# Nanobody mutations against a TfoX C-terminal domain-containing protein

The target, a TfoX C-terminal domain-containing protein from Bacillota: MVELSELPNIGKVLEQELINTGTRTPTELRNVGSKAAFLRIWENDHTACLSKLCALEGAIKGIRWHDLDETKKMELKSFYQTL

The starting nanobody, numbered sequentially like the target: QVQLVESGGGLVQAGGSLRLSCAASGSTSGIEFEGWYRQAPGKERELVAAIFIGTGITYYADSVKGRFTISRDNAKNTVYLQMNSLKPEDTAVYYCAAWDSAIAEAYWGQGTQVTVSS

Predicted complex (target, then binder):
């Protein structure tokens, strides 16, 4: 059984933030996507930063967020800058 | 290129309703996210509501939850914002934006004024 905090980049704090905002499982995180899950957290806490969005994307892909390719990092930055 | 055209703004008394529309045209297949933002005089622009095209997942700012509803007509490439129970603090210029994931760019409409009188 896999909990959110067993995914890459997700510690206990981020796990709790996800659960508190309606994303409870790895399957749910994959279904809603990094951007939607991030927006849910960001509404409760506007200090949520780009690295948290990257962490969620990496978790979905099963990789460390620093291993995201540069095109994906720039995509996420562009999305984040619309907020 | 994507062009966004907003409509539906105007003057309304507190407690009233308005429906904003944002029609998208051009190369819209890469749009993943559409949102309504607002900016009141002297304030920062804020995201009010958004919809993710592929999943249909919606987002609402806490200040508008339960009063505003975002929806989309995929056949018309048009997103709507139904604004109910309007308050004077909802007075702002409302902007439609669309974010294209394929080219990592946002497109913005020119804005439509909403004025709520007390």
């Amino acid at each position: 059984m896999v909990e959110l905090s067993e995914l890459p980049n997700i510690g206990k704090v981020l796990e709790q933030e996800l659960i508190n905002t309606g994303t409870r499982t790895p399957t749910e995180l994959r279904n809603v996507g990094s951007k939607a899950a991030f927006l849910r957290i960001w509404e409760n806490d506007h200090t949520a930063c780009l690295s948290k969005l990257c962490a969620l994307e990496g978790a979905i892909k099963g990789i460390r967020w620093h291993d995201l390719d540069e095109t994906k990092k720039m995509e996420l930055k562009s999305f984040y800058q619309t907020l | 290129q994507v062009q966004l055209v907003e409509s539906g703004g105007g003057l309304v008394q507190a407690g009233g309703s308005l429906r904003l529309s944002c029609a998208a045209s051009g190369s819209t297949s890469g749009i993943e996210f559409e949102g309504w933002y607002r900016q009141a005089p002297g304030k920062e622009r804020e995201l009010v509501a958004a919809i993710f095209i592929g999943t249909g997942i919606t987002y609402y700012a806490d200040s508008v939850k339960g009063r505003f509803t975002i929806s989309r007509d995929n056949a018309k490439n048009t997103v709507y914002l139904q604004m109910n129970s309007l308050k004077p603090e909802d007075t702002a210029v409302y902007y439609c934006a669309a974010w294209d994931s394929a080219i990592a760019e946002a497109y913005w409409g020119q804005g439509t004024q909403v004025t709520v009188s007390s």

All structures here are computed models, and the effects on binding are estimates that have not been tested experimentally.

## CDR1 and CDR3 near the target's Lys35 and Glu75

In the first round, the likely effect of E32D with S101E is much weaker binding than the starting design, our initial reference. The binder's Glu32 normally forms a salt bridge with the target's Lys35, while Ser101 in CDR3 grazes the target's Glu75. The variant has no reliable pose. A shorter aspartate may struggle to reach the lysine, and the added glutamate may repel Glu75.

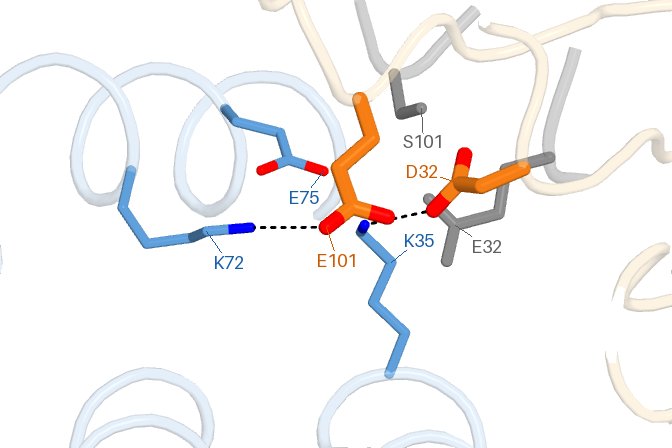
E32D and S101E near the target's Lys35, Lys72 and Glu75, with old side chains gray, new ones orange and target residues blue. Throughout, dashed lines are the polar contacts of just the one model drawn; a bond that most other predictions lack is treated as absent in the text.

S101D alone makes predicted binding weaker. Aspartate, like serine, only brushes the target's Glu75, but it brings a like charge. Nearby packing shifts, and the binder's framework Tyr37 loses its hydrogen bond to the backbone of the target's Thr82. Repulsion could contribute.

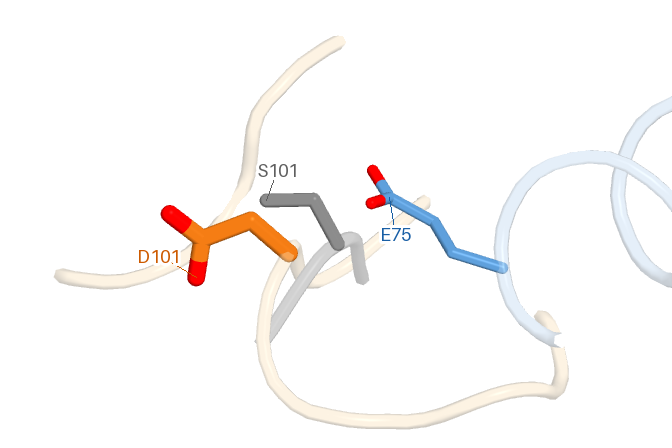
S101D beside the target's Glu75.

Computed for S101N with A104Y: weaker binding. Asn101 now rests against the target's Glu75. Tyr104 keeps the alanine's Glu75 contact and backbone hydrogen bond to Ser78, and also reaches the target's Thr71 and Met74. These added contacts don't explain the decline.

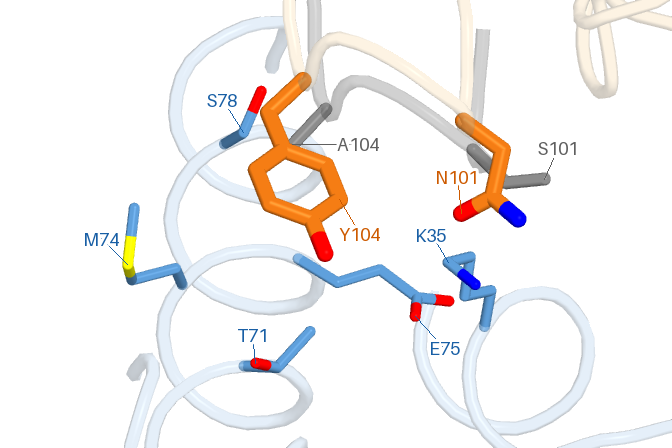
A104Y and S101N with the target's Lys35, Thr71, Met74, Glu75 and Ser78.

## CDR2 and the surface around the target's Val32 and Leu39

I57T with E105S is likely to weaken binding. The binder's Ile57 packs against the target's Val32, whereas the smaller, more polar threonine only skims Val32, Ala36 and Arg40. Binder position 105 is marginal to the target's Ser78 either way. Lost hydrophobic packing is plausible, though neither mutation is isolated.

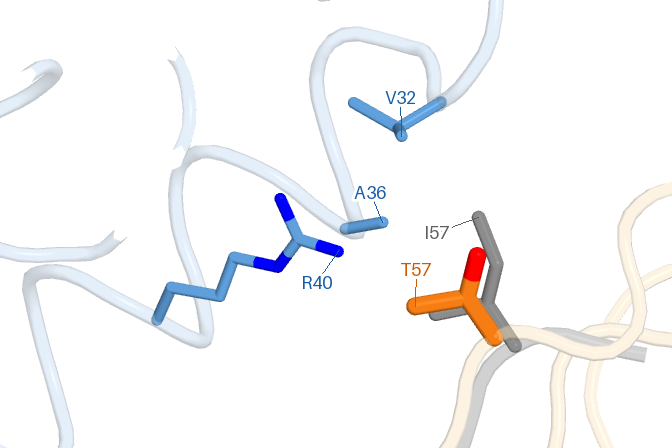
I57T facing the target's Val32, Ala36 and Arg40.

F52W makes predicted binding about the same, and is not kept. Both rings lie against the target's Lys35, Ala36 and Leu39, but tryptophan gives up Phe79. Other contacts come and go around it. The site seems to tolerate a larger aromatic without rewarding it.

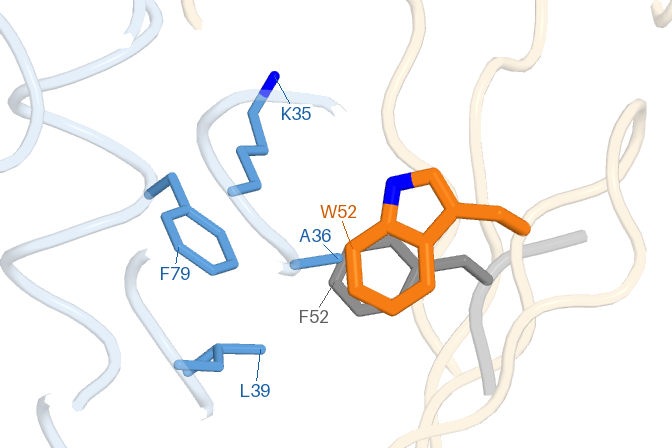
F52W among the target's Lys35, Ala36, Leu39 and Phe79.

Computed for T55N with Y59I: tighter binding, making this the new reference. Thr55 hardly reaches the target's Asn31, while asparagine hydrogen-bonds to the backbone of Asn31 and Val32. Ile59 keeps the tyrosine's packing on the target's Leu39 but drops its hydrogen bond to Glu43. The binder's Asp62 also stops pressing against that like-charged glutamate. Either the new backbone bonds or the rearrangement near Glu43 could account for the gain.

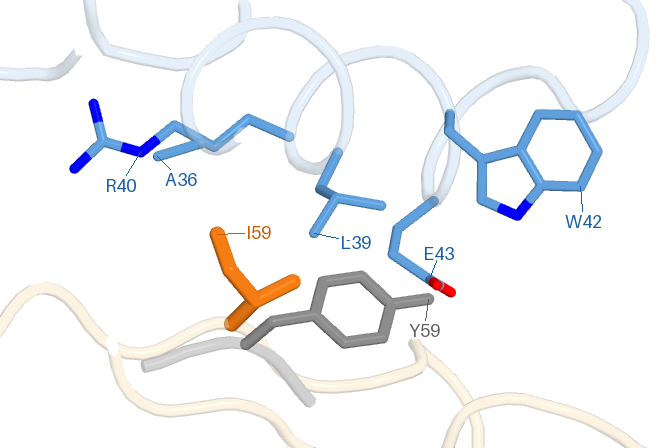
Y59I with the target's Ala36, Leu39, Arg40, Trp42 and Glu43.

The likely effect of F52Q with N55Y is that binding gets weaker. Gln52 trades the ring's packing on the target's Lys35, Ala36 and Leu39 for a hydrogen bond to the Val32 backbone. Tyr55 touches Asn31 and Val32 and bonds to Asn31, but loses the asparagine's backbone bonds. The binder's Leu47 also leaves Leu39. The new polar contacts apparently cannot make up for what is lost.

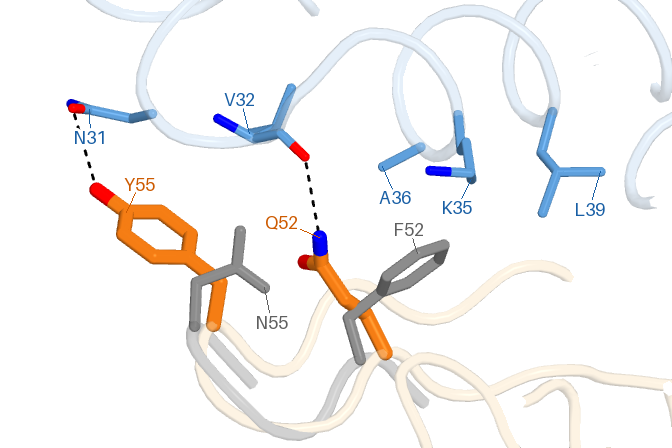
F52Q and N55Y with the target's Asn31, Val32, Lys35, Ala36 and Leu39.

E32K with I57Y makes predicted binding far weaker, and the variant cannot be placed with confidence. Lysine at binder position 32 would turn the salt bridge with the target's Lys35 into a meeting of positive charges. Tyrosine may also be too bulky where Ile57 meets the target's Val32. Both explanations are inferences from the reference structure.

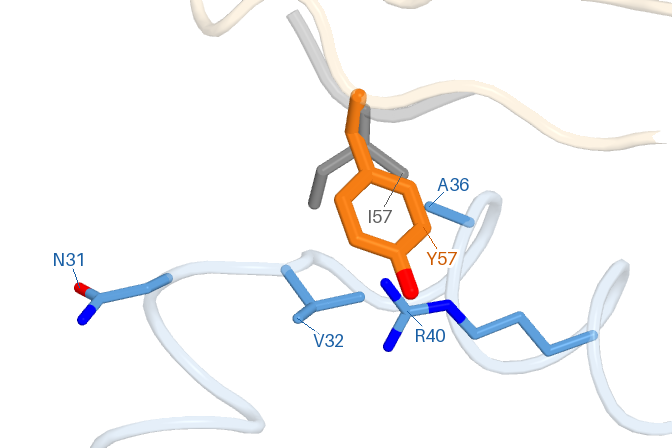
I57Y near the target's Asn31, Val32, Ala36 and Arg40, with the variant overlaid on the earlier pose.

## CDR3 and the target's Glu75, Ser78 and Phe79

Computed for S101H: weaker binding. Histidine makes no more contact with the target's Glu75 than serine does, while the binder's Tyr37 loses a hydrogen bond to the target's Thr82 and Trp99 loses its packing there. Charge alone therefore cannot explain this position. Every replacement tried is larger than serine, so the loop may need something small.

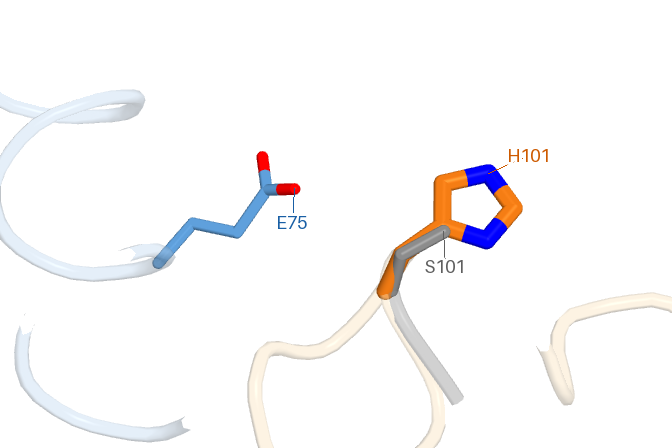
S101H next to the target's Glu75.

W99R with A104L is expected to weaken binding greatly. In this reference, the binder's Trp99 spans the target's Lys35, Glu75, Ser78, Phe79 and Thr82 and hydrogen-bonds to Glu75. Arginine bonds to Ser78 and still touches Phe79 and Thr82, but leaves Lys35 and forms no salt bridge with Glu75. Leu104 shifts from Glu75 to Met74 and Ser78, and the Tyr37 bond to Thr82 goes. A flexible, charged chain is probably a poor substitute for the ring, though the leucine may share responsibility.

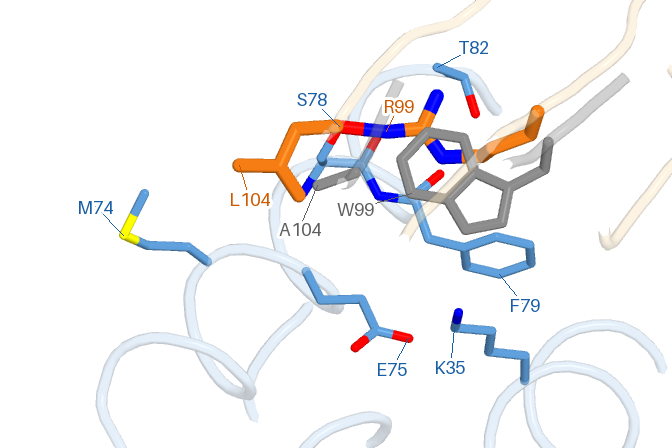
W99R and A104L with the target's Lys35, Met74, Glu75, Ser78, Phe79 and Thr82.

W99D with A104T makes modelled binding much weaker, with no dependable pose. Aspartate would remove the aromatic surface and put a negative charge near the target's Glu75. Threonine would add a branched side chain where the binder's Ala104 sits against that same residue.

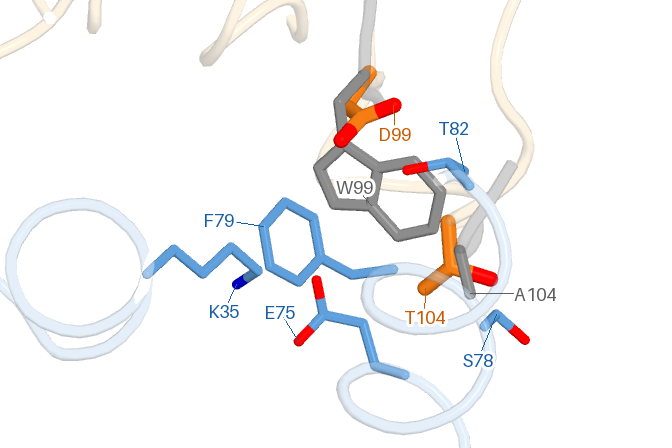
W99D and A104T near the target's Lys35, Glu75, Ser78, Phe79 and Thr82, with the variant overlaid on the earlier pose.

Computed for W99F: tighter binding, and the mutation joins the reference. Phenylalanine keeps the packing on the target's Glu75, Ser78 and Phe79, while giving up Lys35, Thr82 and the hydrogen bond. The contacts alone don't explain the gain, but the smaller ring may fit more comfortably.

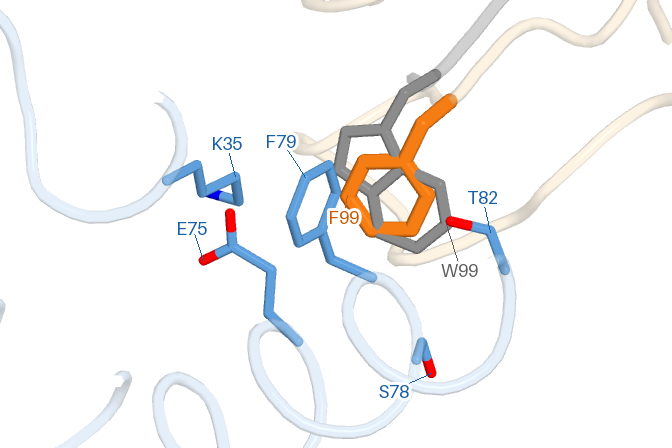
W99F with the target's Lys35, Glu75, Ser78, Phe79 and Thr82.

## The patches around the target's Leu39 and Phe79

The likely effect of I59G is that binding gets far weaker. Ile59 packs on the target's Leu39 and Glu43, whereas glycine scarcely reaches Glu43. The binder's Phe33 loses Leu39 too. Removing the side chain probably uncovers a hydrophobic patch and may loosen the binder's backbone.

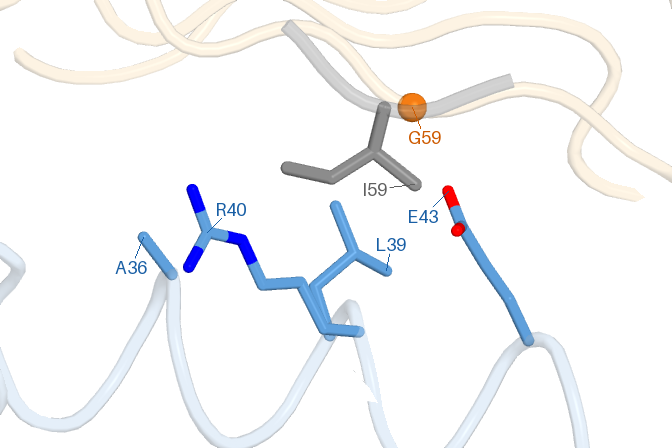
I59G opposite the target's Ala36, Leu39, Arg40 and Glu43.

F99N makes predicted binding weaker. The ring's packing on the target's Glu75, Ser78 and Phe79 gives way to glancing contacts with Ser78, Phe79 and Thr82. The binder's Ser101 settles against Glu75 and Ala104 regains its backbone bond to Ser78, but these apparently do not replace the ring.

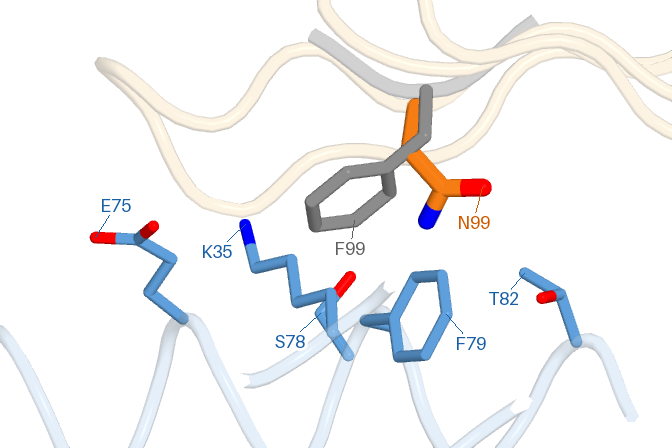
F99N with the target's Lys35, Glu75, Ser78, Phe79 and Thr82.

Computed for F52L with F99I: much weaker binding. No convincing pose emerges. In the reference both binder rings touch the target's Phe79, and Phe52 also covers Lys35, Ala36 and Leu39. The replacements are still hydrophobic, which suggests that ring size or flatness matters at one or both positions.

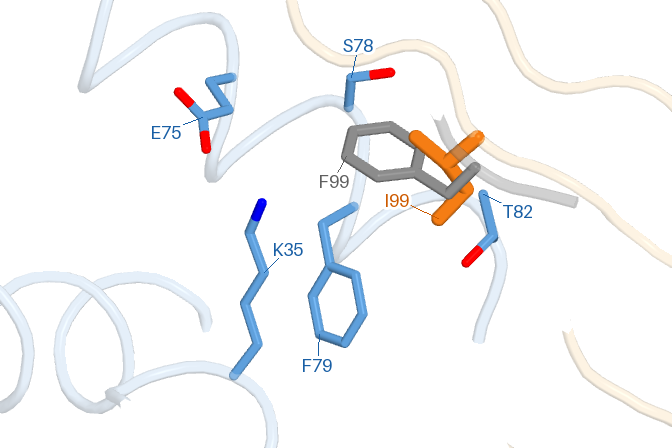
F99I near the target's Lys35, Glu75, Ser78, Phe79 and Thr82.

F33M with F99Y is likely to strengthen binding, and both mutations enter the reference. Met33 in CDR1 keeps the contact with the target's Phe79 but releases Leu39. Tyr99 packs as phenylalanine does and adds hydrogen bonds to Glu75, including its backbone. The binder's Ala104 bonds to Ser78 again, while Tyr37 loses its bond to the Thr82 backbone, Phe52 leaves Phe79 and Ile59 leaves Glu43. The tyrosine hydroxyl is an appealing explanation, but this round cannot separate it from the methionine.

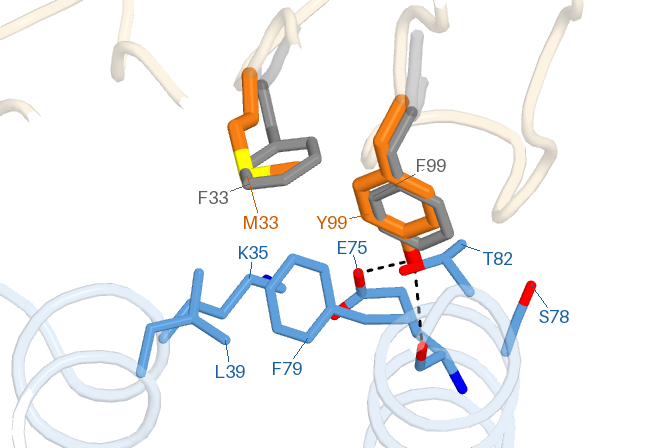
F99Y and F33M with the target's Lys35, Leu39, Glu75, Ser78, Phe79 and Thr82.

I59Y with Y99F makes predicted binding far weaker. The nanobody adopts a different pose. Where Ile59 touches the target's Leu39 and Arg40, tyrosine packs on Leu39, Trp42, Glu43 and Leu83, bonding to Trp42 and Glu43. Phe99 abandons the Glu75 site for the target's Val32 and Arg40. Both residues worked in earlier references, so their effect seems to depend on their neighbors.

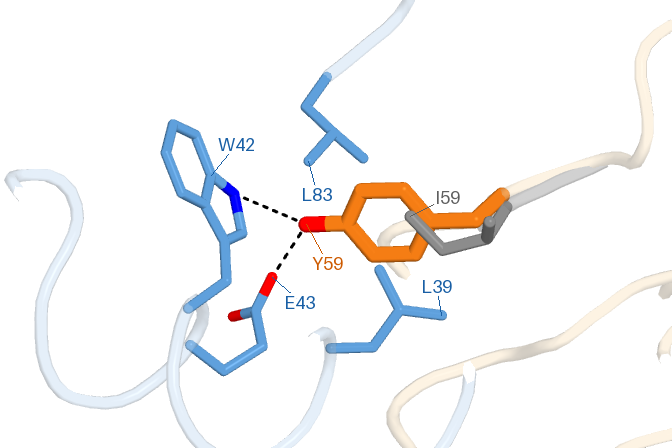
I59Y with the target's Leu39, Trp42, Glu43 and Leu83, with the earlier binder overlaid on the variant's pose.

Computed for M33F with E105S: weaker binding. Phe33 recovers the target's Leu39 alongside Phe79, Tyr37 regains its bond to the Thr82 backbone, and Phe52 returns to Phe79. Ser105, like the glutamate, only grazes the target's Ser78. The contacts don't account for the loss, and since E105S also appears in an earlier unfavorable pair, this does not establish that methionine beats phenylalanine.

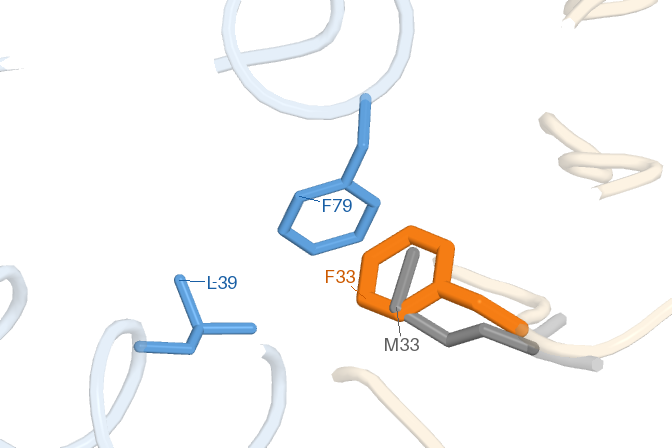
M33F beside the target's Leu39 and Phe79.

## The whole interface

The best design carries F33M, T55N, Y59I and W99Y relative to the start. It is predicted to bind far more strongly, with a confidently modelled interface.

Its sequence: QVQLVESGGGLVQAGGSLRLSCAASGSTSGIEMEGWYRQAPGKERELVAAIFIGNGITIYADSVKGRFTISRDNAKNTVYLQMNSLKPEDTAVYYCAAYDSAIAEAYWGQGTQVTVSS

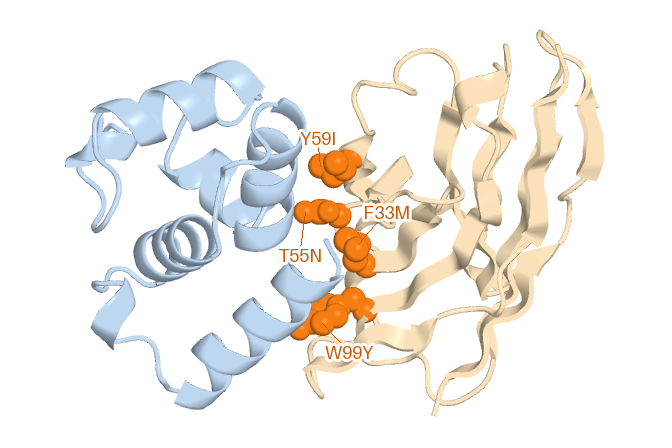
The final complex, with the target pale blue, the binder pale orange and side chains that differ from the start as orange spheres.

The predictions favor a single aromatic ring at binder position 99, against the target's Glu75, Ser78 and Phe79. Phenylalanine improves on tryptophan, and tyrosine, favored together with Met33, adds hydrogen bonds to Glu75. Around the target's Val32, Ala36 and Leu39, they favor hydrophobic cover from an aromatic at 52 and isoleucines at 57 and 59, with Asn55 bonding to the target's backbone. The best design also retains Glu32 opposite the target's Lys35, framework Tyr37 on Thr82, and framework Leu47 on Leu39 and Trp42.

They argue against glycine at 59, a small polar residue at 99 and larger side chains at 101. On the less direct evidence of paired mutations, also avoid replacing Glu32 or Glu105, enlarging Ala104, putting a charge at 99, or removing the rings at 52 and 99.